# Substitutions in a nanobody against hydroxymyristoyl-ACP dehydratase

The target was hydroxymyristoyl-ACP dehydratase from Streptomyces: MTALDKILHLTPGKRAVAVRNVTGTLPVFDSHFPRFPVLPGVLILDDIVRTARLAAPDAPSGTVWALADVRRVRYRHFAEPGDQLEITVDVTEATETSVTARAAVSVAGRDITTVRQLRLEPAGGGREAS

The starting nanobody, numbered sequentially like the target, was: EVQLVESGGGLVQPGGSLTLSCAASGFTDDIIIMAWYRQAPGKKRELVAGVTNDGGTGYMDSVKGRFTISRDNAKNSVYLQMNSLRAEDTAVYYCAAIRAPPPLQWYWGQGTLVTVSS

Backbone model:
């Protein structure tokens, strides 16, 4: 199941804005993880990475952009069921082998999560864990 | 690697108080959430409270107003102040830390037993 419900803006190589509605029964818990609760906040990072892949320029042939590093993740508030997340990723630097970006997630105009820096690197188009 | 060590569990009478502590060591810079879970005999492990790296908190409904989670970033420690304890709070309490990807990593302490009994 894709986590992103809508793309509001896309300027390839520069910026993407996406929406995700937070549900009480996240499909990831039901199909791929043990039934231990995963705090909804950590799943926001997955949505940030998905949005960052949209914002990034095309990955080198035969590869996909994979998360290599994150820095200064700030969780100000937990997301709750019924929240609509607006996820913004701004690319700050891109080369053929690296994309650096910053991200913010808001609910009703208030930032709940920020990431000062995330970095993507090319990886083989292997099997996805989901 | 992150190691978590809990302390502060014990036997307490109903209506009493305890403070649980959890100290994190190792690579703690990437921890984004620390939390307390509990597991009573024969029950599933459940989230009790969590605190973010920017101070946001969350609580399960049955402990709101009685428990307070706090975090001391200088000591890499998280605390759970438990007041007005009830028999149903009896459980092994586990500290958890969640490290930012890549990869997303969960770390668990060994647990500390809290028994609420006369």
């Amino acid at each position: 199941m894709t986590a992103l419900d809508k793309i509001l803006h896309l300027t390839p190589g520069k910026r993407a804005v996406a929406v995700r509605n937070v549900t009480g029964t996240l499909p990831v818990f039901d199909s791929h993880f043990p039934r231990f609760p995963v705090l909804p906040g950590v799943l926001i990072l997955d949505d940030i990475v998905r949005t960052a892949r949209l914002a990034a320029p095309d990955a080198p042939s035969g590869t996909v952009w994979a998360l290599a590093d994150v820095r200064r993740v700030r969780y100000r508030h937990f997301a709750e069921p019924g929240d609509q997340l607006e996820i913004t990723v701004d690319v700050t630097e891109a080369t053929e082998t690296s994309v650096t970006a910053r991200a913010a997630v808001s609910v009703a105009g208030r930032d709940i999560t920020t990431v000062r820096q995330l970095r993507l690197e090319p990886a083989g188009g292997g099997r996805e864990a989901s | 690697e992150v190691q978590l060590v809990e302390s502060g569990g014990g036997l307490v009478q109903p209506g009493g108080s305890l403070t649980l502590s959890c100290a994190a060591s190792g690579f703690t810079d990437d921890i984004i959430i620390m939390a307390w879970y509990r597991q009573a005999p024969g029950k599933k492990r459940e989230l009790v409270a969590g605190v973010t790296n920017d101070g946001g908190t969350g609580y399960m409904d049955s402990v709101k107003g009685r428990f307070t989670i706090s975090r001391d970033n200088a000591k890499n420690s998280v605390y759970l102040q438990m007041n007005s304890l009830r028999a149903e709070d009896t459980a092994v309490y586990y500290c958890a830390a969640i490290r930012a990807p890549p990869p997303l990593q969960w770390y668990w302490g060994q647990g500390t037993l809290v028994t609420v009994s006369s």

Every structure and binding outcome here was predicted by computation, and none was measured.

(1) The G50I variant looked like a worse binder in the predictions than the starting design, our first reference. Binder G50, in CDR2, had only grazed target F78. With isoleucine there, the nanobody could not be placed reliably on the target, so crowding by the branched side chain was only a guess. We kept the glycine.

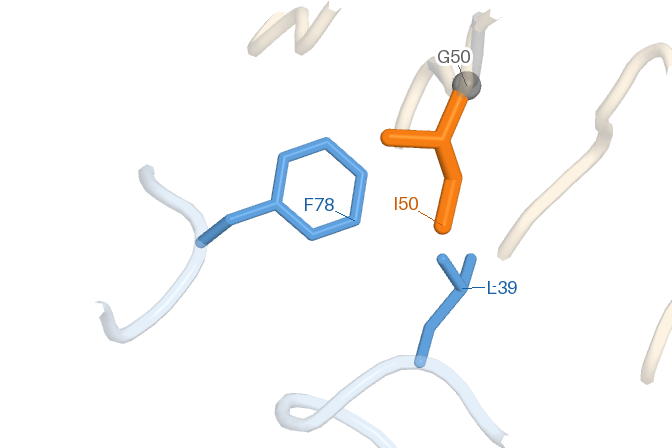
G50I overlaid on the reference pose near target L39 and F78, with the old side chain gray, the new one orange and target residues blue. Only one of the repeated predictions is pictured each time, with dashes for its possible hydrogen bonds; a bond that most other predictions lack is treated as absent in the text.

(2) With P101W/L104V, the binder was predicted to hold the target about as firmly. In the reference's CDR3, P101 lay against target L45 and L67, and L104 against target V42. Both replacements were hydrophobic, which may have suited this nonpolar patch, but the model gave no dependable arrangement to confirm it. Neither substitution was kept.

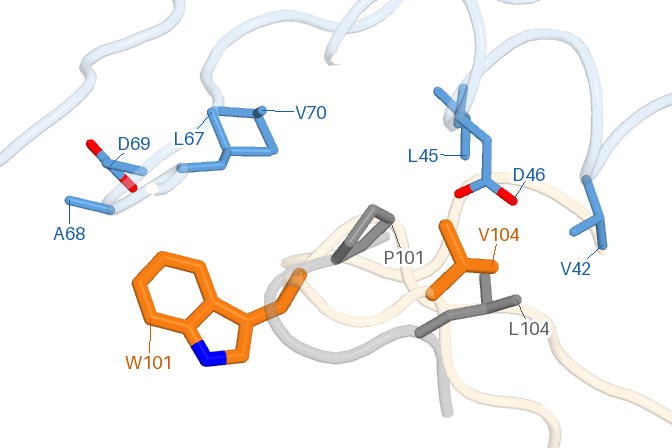
P101W/L104V with target V42, L45, L67 and their neighbors.

(3) Here was the forecast for the P102M variant: it bound the target worse. Binder P102, in CDR3, had rested on target strand residues A68 and D69. Proline restricts the backbone, so methionine might have loosened the loop, although its position was too uncertain to tell. The reference stayed.

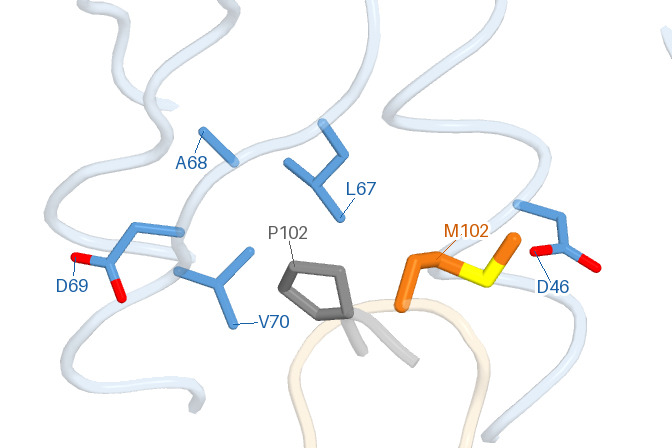
P102M overlaid on the reference pose near target L67, A68, D69 and V70.

(4) Computed for P101D/L104Q: weaker binding to the target. The binder positions that had met target V42, L45 and L67 now carried a charge and an amide, and no trustworthy pose emerged. Since hydrophobic replacements had been tolerated in variant 2, polarity was a plausible cause, though the pair did not reveal at which position. Both were dropped.

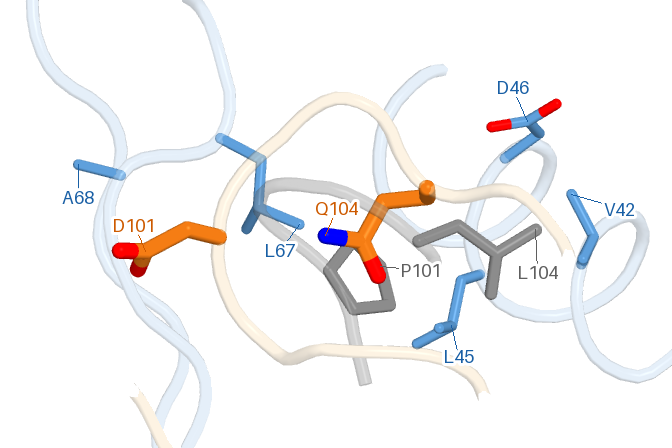
P101D/L104Q with target V42, L45, D46, L67 and A68.

(5) In the model, the D54E variant looked like a far better binder than the reference. Binder D54, in CDR2, had leaned on target R74 and R76, forming a salt bridge with R76. E54 contacted both arginines and target Y75, bridged to R74 instead, and made a backbone-to-backbone hydrogen bond with Y75. The pose shifted, separating binder I33 from target L39 and binder P101 from target L45 and L67. Glutamate's extra methylene may have let the backbones pair while the charge still reached an arginine. This became the reference.

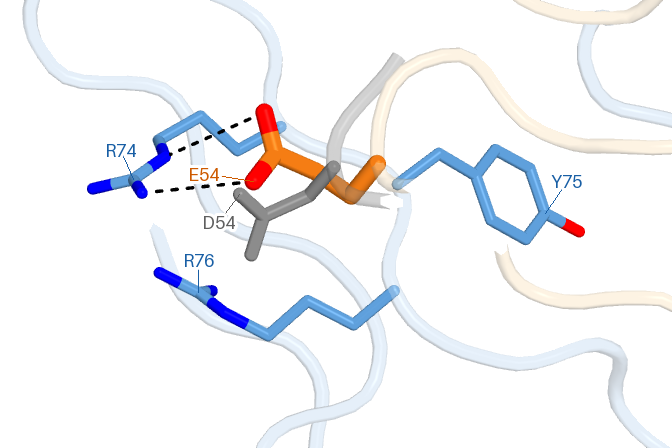
D54E beside target R74, Y75 and R76.

(6) With G50F/E54Q, the binder was expected to hold the target far less firmly. Glutamine kept the length of binder E54 but removed the charge that had paired with target R74, while phenylalanine added a large ring near target F78. The complex could not be modeled with confidence. Either change might have hurt, particularly as bulk at position 50 had already fared poorly, and neither was retained.

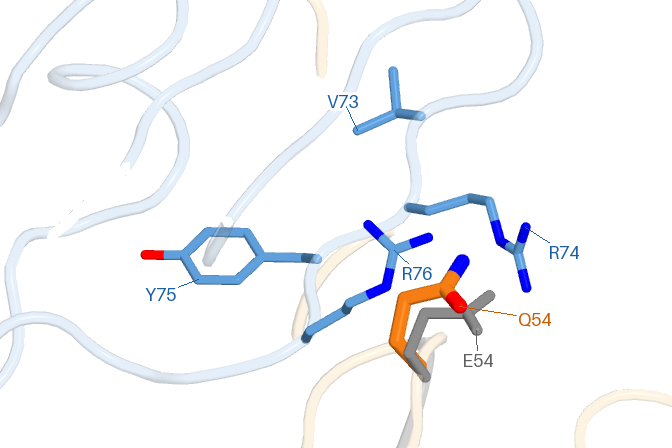
E54Q overlaid on the reference pose beside target V73, R74, Y75 and R76.

(7) So here was the prediction for the E54D/Y59V variant: it bound the target far worse. The pose shifted, and binder D54 returned to its salt bridge with target R76, losing the backbone bond to Y75. Binder P101 regained target L45. Position 59 had no persistent target contact as either residue, so the shorter acid was the likelier cause, mirroring variant 5. We stayed with the reference.

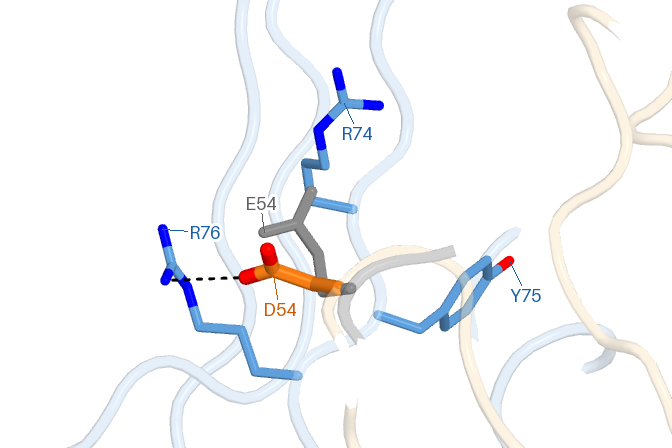
E54D beside target R74, Y75 and R76.

(8) Computed for D30N: essentially unaltered binding to the target. Binder D30, in CDR1, had made no lasting contact, and asparagine merely brushed target V70. Binder P101 also picked up target L67. The charge at this peripheral position seemed to matter little, and the substitution was not carried forward.

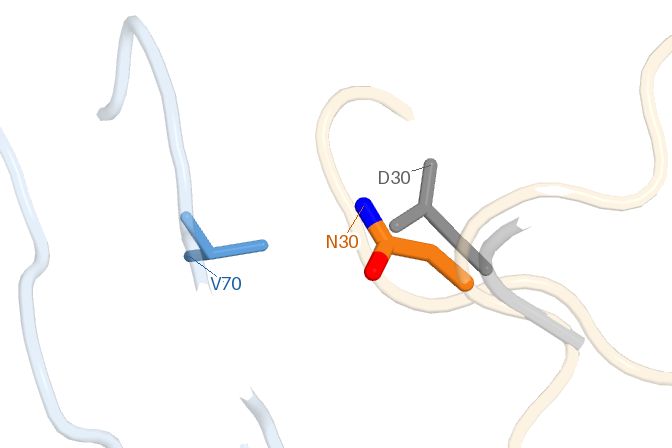
D30N near target V70.

(9) The G58R/P101G variant looked like a better binder than the reference in the predictions. In CDR2, G58 had scarcely reached target F78, whereas R58 lay against V38 and F78 and formed a salt bridge with target E80. Binder position 101 only skimmed target V70 before and after. The pose shifted, binder W106 gained target F36, and binder E54 lost its bridge to R74. Arginine's long stem and positive tip offered the more visible explanation, but added flexibility in CDR3 could also have contributed. Both substitutions entered the reference.

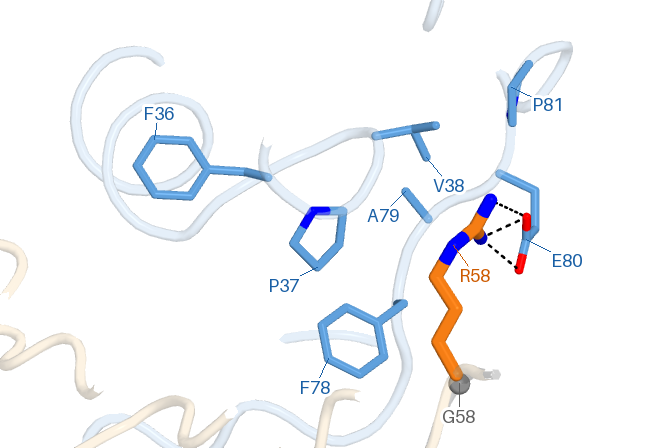
G58R with target V38, F78, E80 and nearby loop residues.

(10) With L104Q, the modeled binder held the target about as firmly. Binder L104 had contacted target V42 and L45, and glutamine kept only L45. Elsewhere, binder I32 gained target L45 and binder W106 gained target L39, while binder P102 lost target D69. This tolerance hinted that P101D had been the trouble in variant 4, although the background differed. We kept leucine.

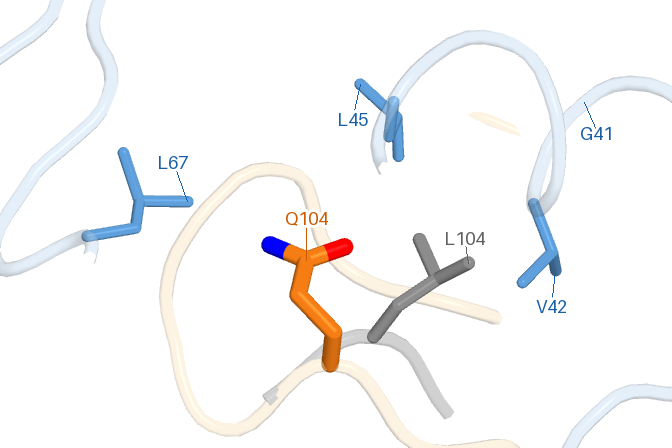
L104Q beside target G41, V42, L45 and L67.

(11) Here was the computed verdict on the G50V/V51L variant: it bound the target worse. Binder V50 settled against target L39 and F78, while position 51 lost its faint contact with F78. Binder I33 also lost F78, and binder W106 lost target F36. Filling the space at position 50 may have displaced useful neighbors, consistent with the other enlargements there, though V51L could have shared the blame. Both were discarded.

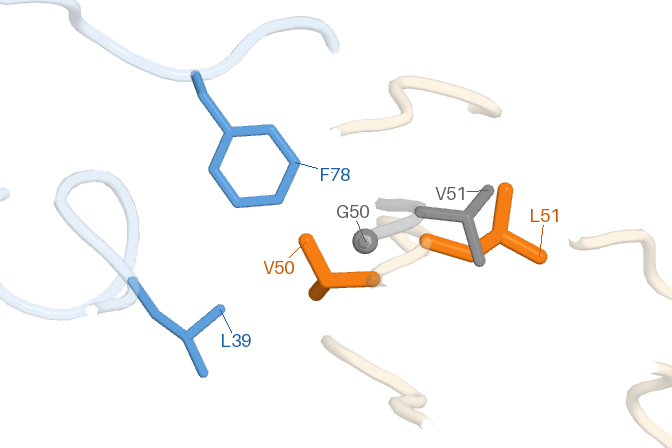
G50V/V51L near target L39 and F78.

(12) Computed for T52Q/E54Y: much weaker binding to the target. Binder T52 had hydrogen-bonded to the backbone of target Y75. In a shifted pose, Q52 bonded to the backbone of H77 and F78 instead. Y54 kept the backbone pairing with Y75 and hydrogen-bonded to target R74, but lacked the salt bridge that E54 made with R76 in this reference. Binder I33 lost target Y75 and F78, and binder W106 lost F36. The new bonds apparently could not repay the lost charge and packing, and the reference stood.

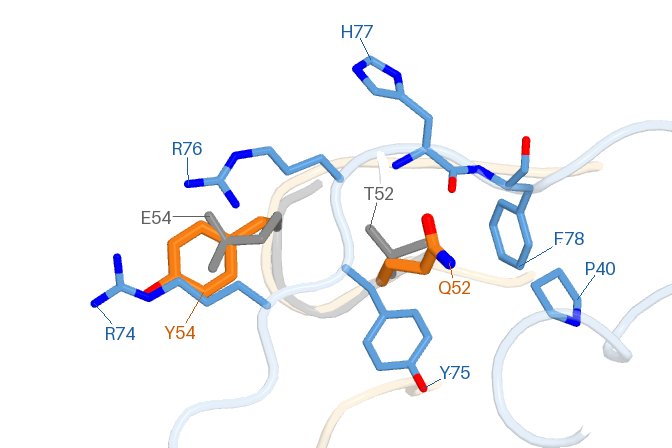
T52Q/E54Y with target P40 and R74 through F78.

(13) The G56Q variant looked, by prediction, like a worse binder than the reference. Binder G56, in CDR2, had lightly touched target R76 and F78. Glutamine reached target H77 and F78 and hydrogen-bonded to H77. Binder E54 regained its bridge to target R74 but lost its backbone bond with Y75, and binder W106 lost target F36. This suggested that backbone fit counted for more here than added side-chain contacts. Glycine stayed.

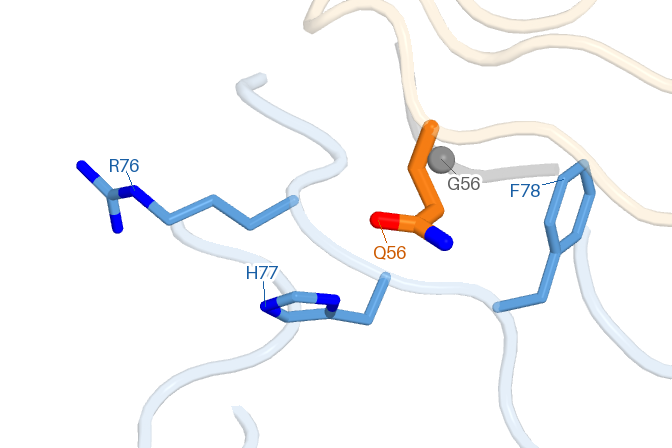
G56Q beside target R76, H77 and F78.

(14) With G56N/G101L, the binder was predicted to hold the target far less firmly. Binder N56 met target H77, and binder L101 met target D69 and V70, but neighboring P102 came away from target A68 and D69. Both glycines may have provided room or backbone shapes that larger residues could not, though their effects were not separated. Neither substitution was kept.

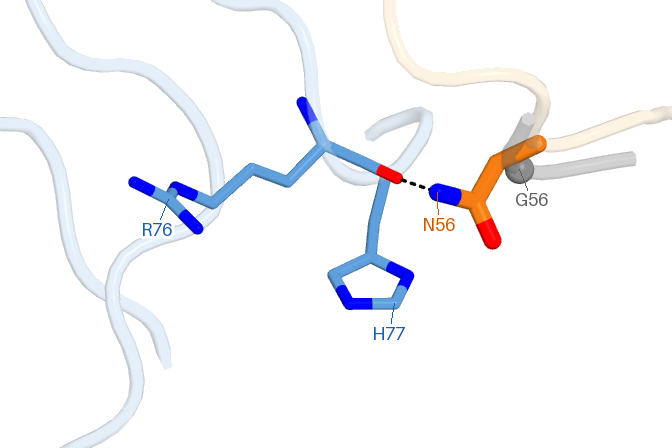
G56N beside target R76 and H77.

(15) So here was the forecast for the T52D/E54F variant: it bound the target far worse. The binder lost both the threonine hydroxyl suited to bonding with target Y75's backbone and the glutamate paired with target R76. No reliable pose was available to explain more, but an acid at position 52 apparently did not compensate. The reference was unchanged.

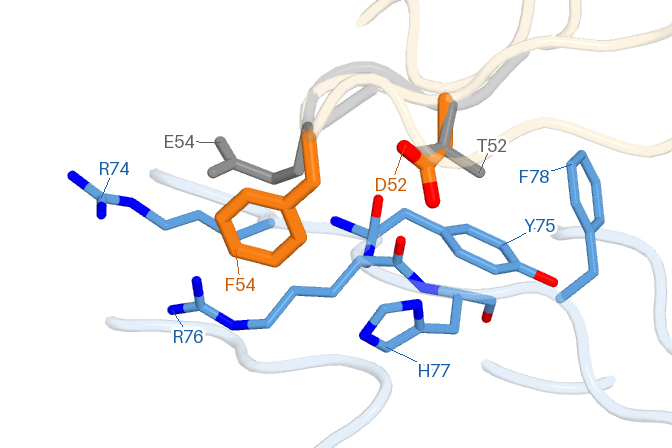
T52D/E54F overlaid on the reference pose near target R74 through F78.

(16) Computed for T52A/G101F: weaker binding to the target. Binder A52 still touched target Y75 and F78 but lacked threonine's hydrogen bond. Binder F101 covered target L67, A68 and V70, while binder P102 lost L67, A68 and D69, much as in variant 14. Binder G56 gained a backbone bond with target R76, and binder P103 reached L67. The missing hydroxyl, the lost proline contacts or both probably outweighed those gains, and we dropped the pair.

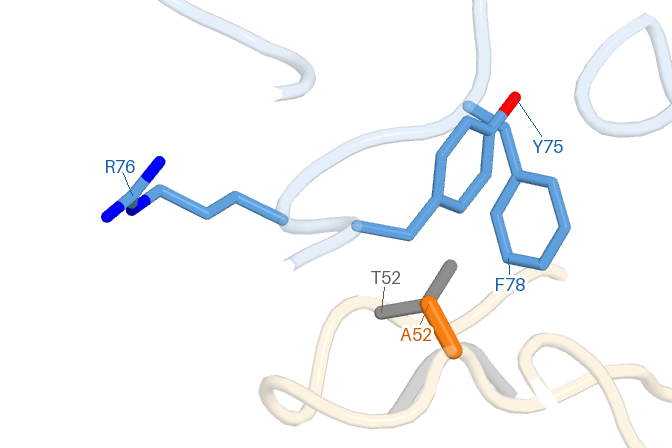
T52A beside target Y75, R76 and F78.

(17) The R99E variant looked like a worse binder than the reference in the model. Neither residue at this CDR3 position made steady contact with the target, so the effect seemed indirect. Binder D29 came close to the likewise negative target D69, and binder P102 lost D69, although binder W106 gained target L39. The arginine may have offset negative charge in this neighborhood or supported the loop's shape. We retained it.

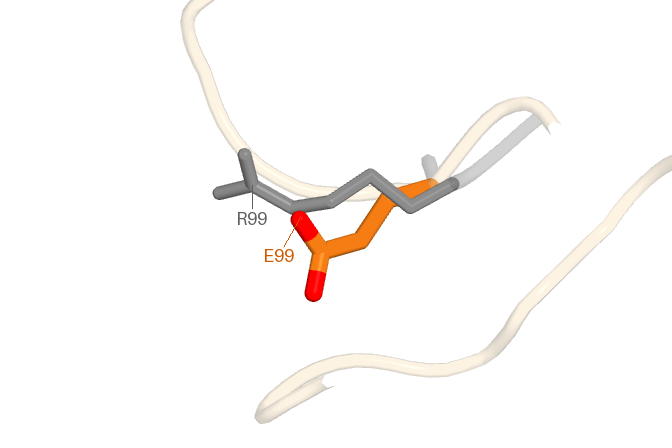
R99E, with no target residue near enough to be drawn.

(18) With A100F/W106Y, the binder was predicted to hold the target more firmly. In CDR3, A100 had only grazed target L45, V70 and V73, whereas F100 nestled against I44, L45, V73 and Y75. Binder W106 had rested on target F36, while Y106 contacted F33, F36 and V42 and hydrogen-bonded to the backbone of L39. Binder G56 gained a backbone bond with target R76, and binder L104 reached target F33. Better hydrophobic filling and tyrosine's hydroxyl were both plausible contributors, but neither was tested alone. Both substitutions were kept.

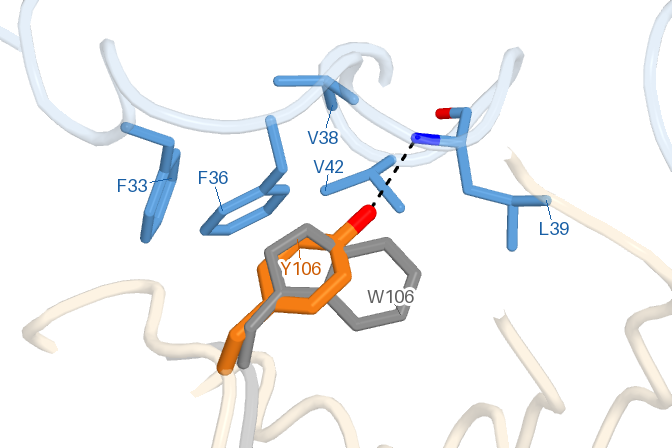
W106Y among target F33, F36, V38, L39 and V42.

The best design overall was variant 18, carrying D54E/G58R/A100F/P101G/W106Y. It was predicted to bind far better than the start, with moderate confidence in its interface.

Its sequence was: EVQLVESGGGLVQPGGSLTLSCAASGFTDDIIIMAWYRQAPGKKRELVAGVTNEGGTRYMDSVKGRFTISRDNAKNSVYLQMNSLRAEDTAVYYCAAIRFGPPLQYYWGQGTLVTVSS

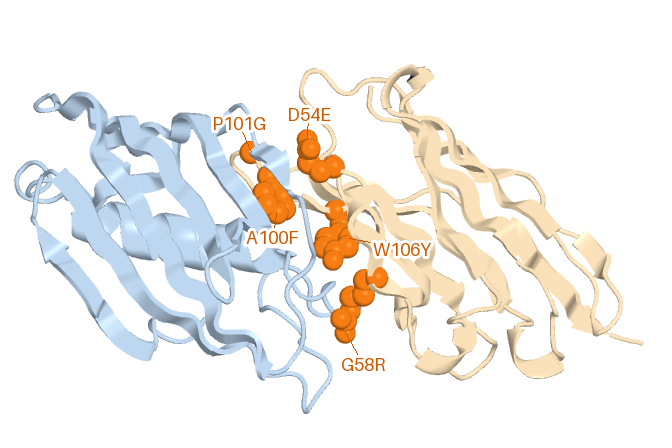
The final complex, with the target pale blue, the binder pale orange and side chains differing from the start as orange spheres.

So what did this target want from a binder? Along target V73 to F78, the predictions favored a CDR2 fitted closely to the backbone, with hydrogen bonds from binder T52, N53, E54 and G56, and nonpolar support from I32 and I33 in CDR1. Glutamate over aspartate at position 54 was the clearest single preference, even though its salt bridges came and went. Arginine at binder position 58, introduced together with G101, complemented target F78 and E80.

On the target's hydrophobic surface, the predictions favored the aromatic pair of binder F100 and Y106, the first against target I44, L45, V73 and Y75 and the second against F33, F36 and V42. Binder P102 covered target L67 to D69, and binder I98 and L104 met V42, although position 104 tolerated glutamine. Framework residues Y37, L47 and W108 engaged the target loop around F36 and L39.

The predictions went against variants that enlarged binder G50 or G56, replaced T52 or P102, shortened or neutralized E54, or put an acid at 99 or 101. Bulk in place of G101 was also suspect because it accompanied lost P102 contacts, though tryptophan had been tolerated in the starting background. Several of these warnings rested on paired substitutions. Overall, the predictions tended to favor new contacts that left the backbone pairing and neighboring packing intact.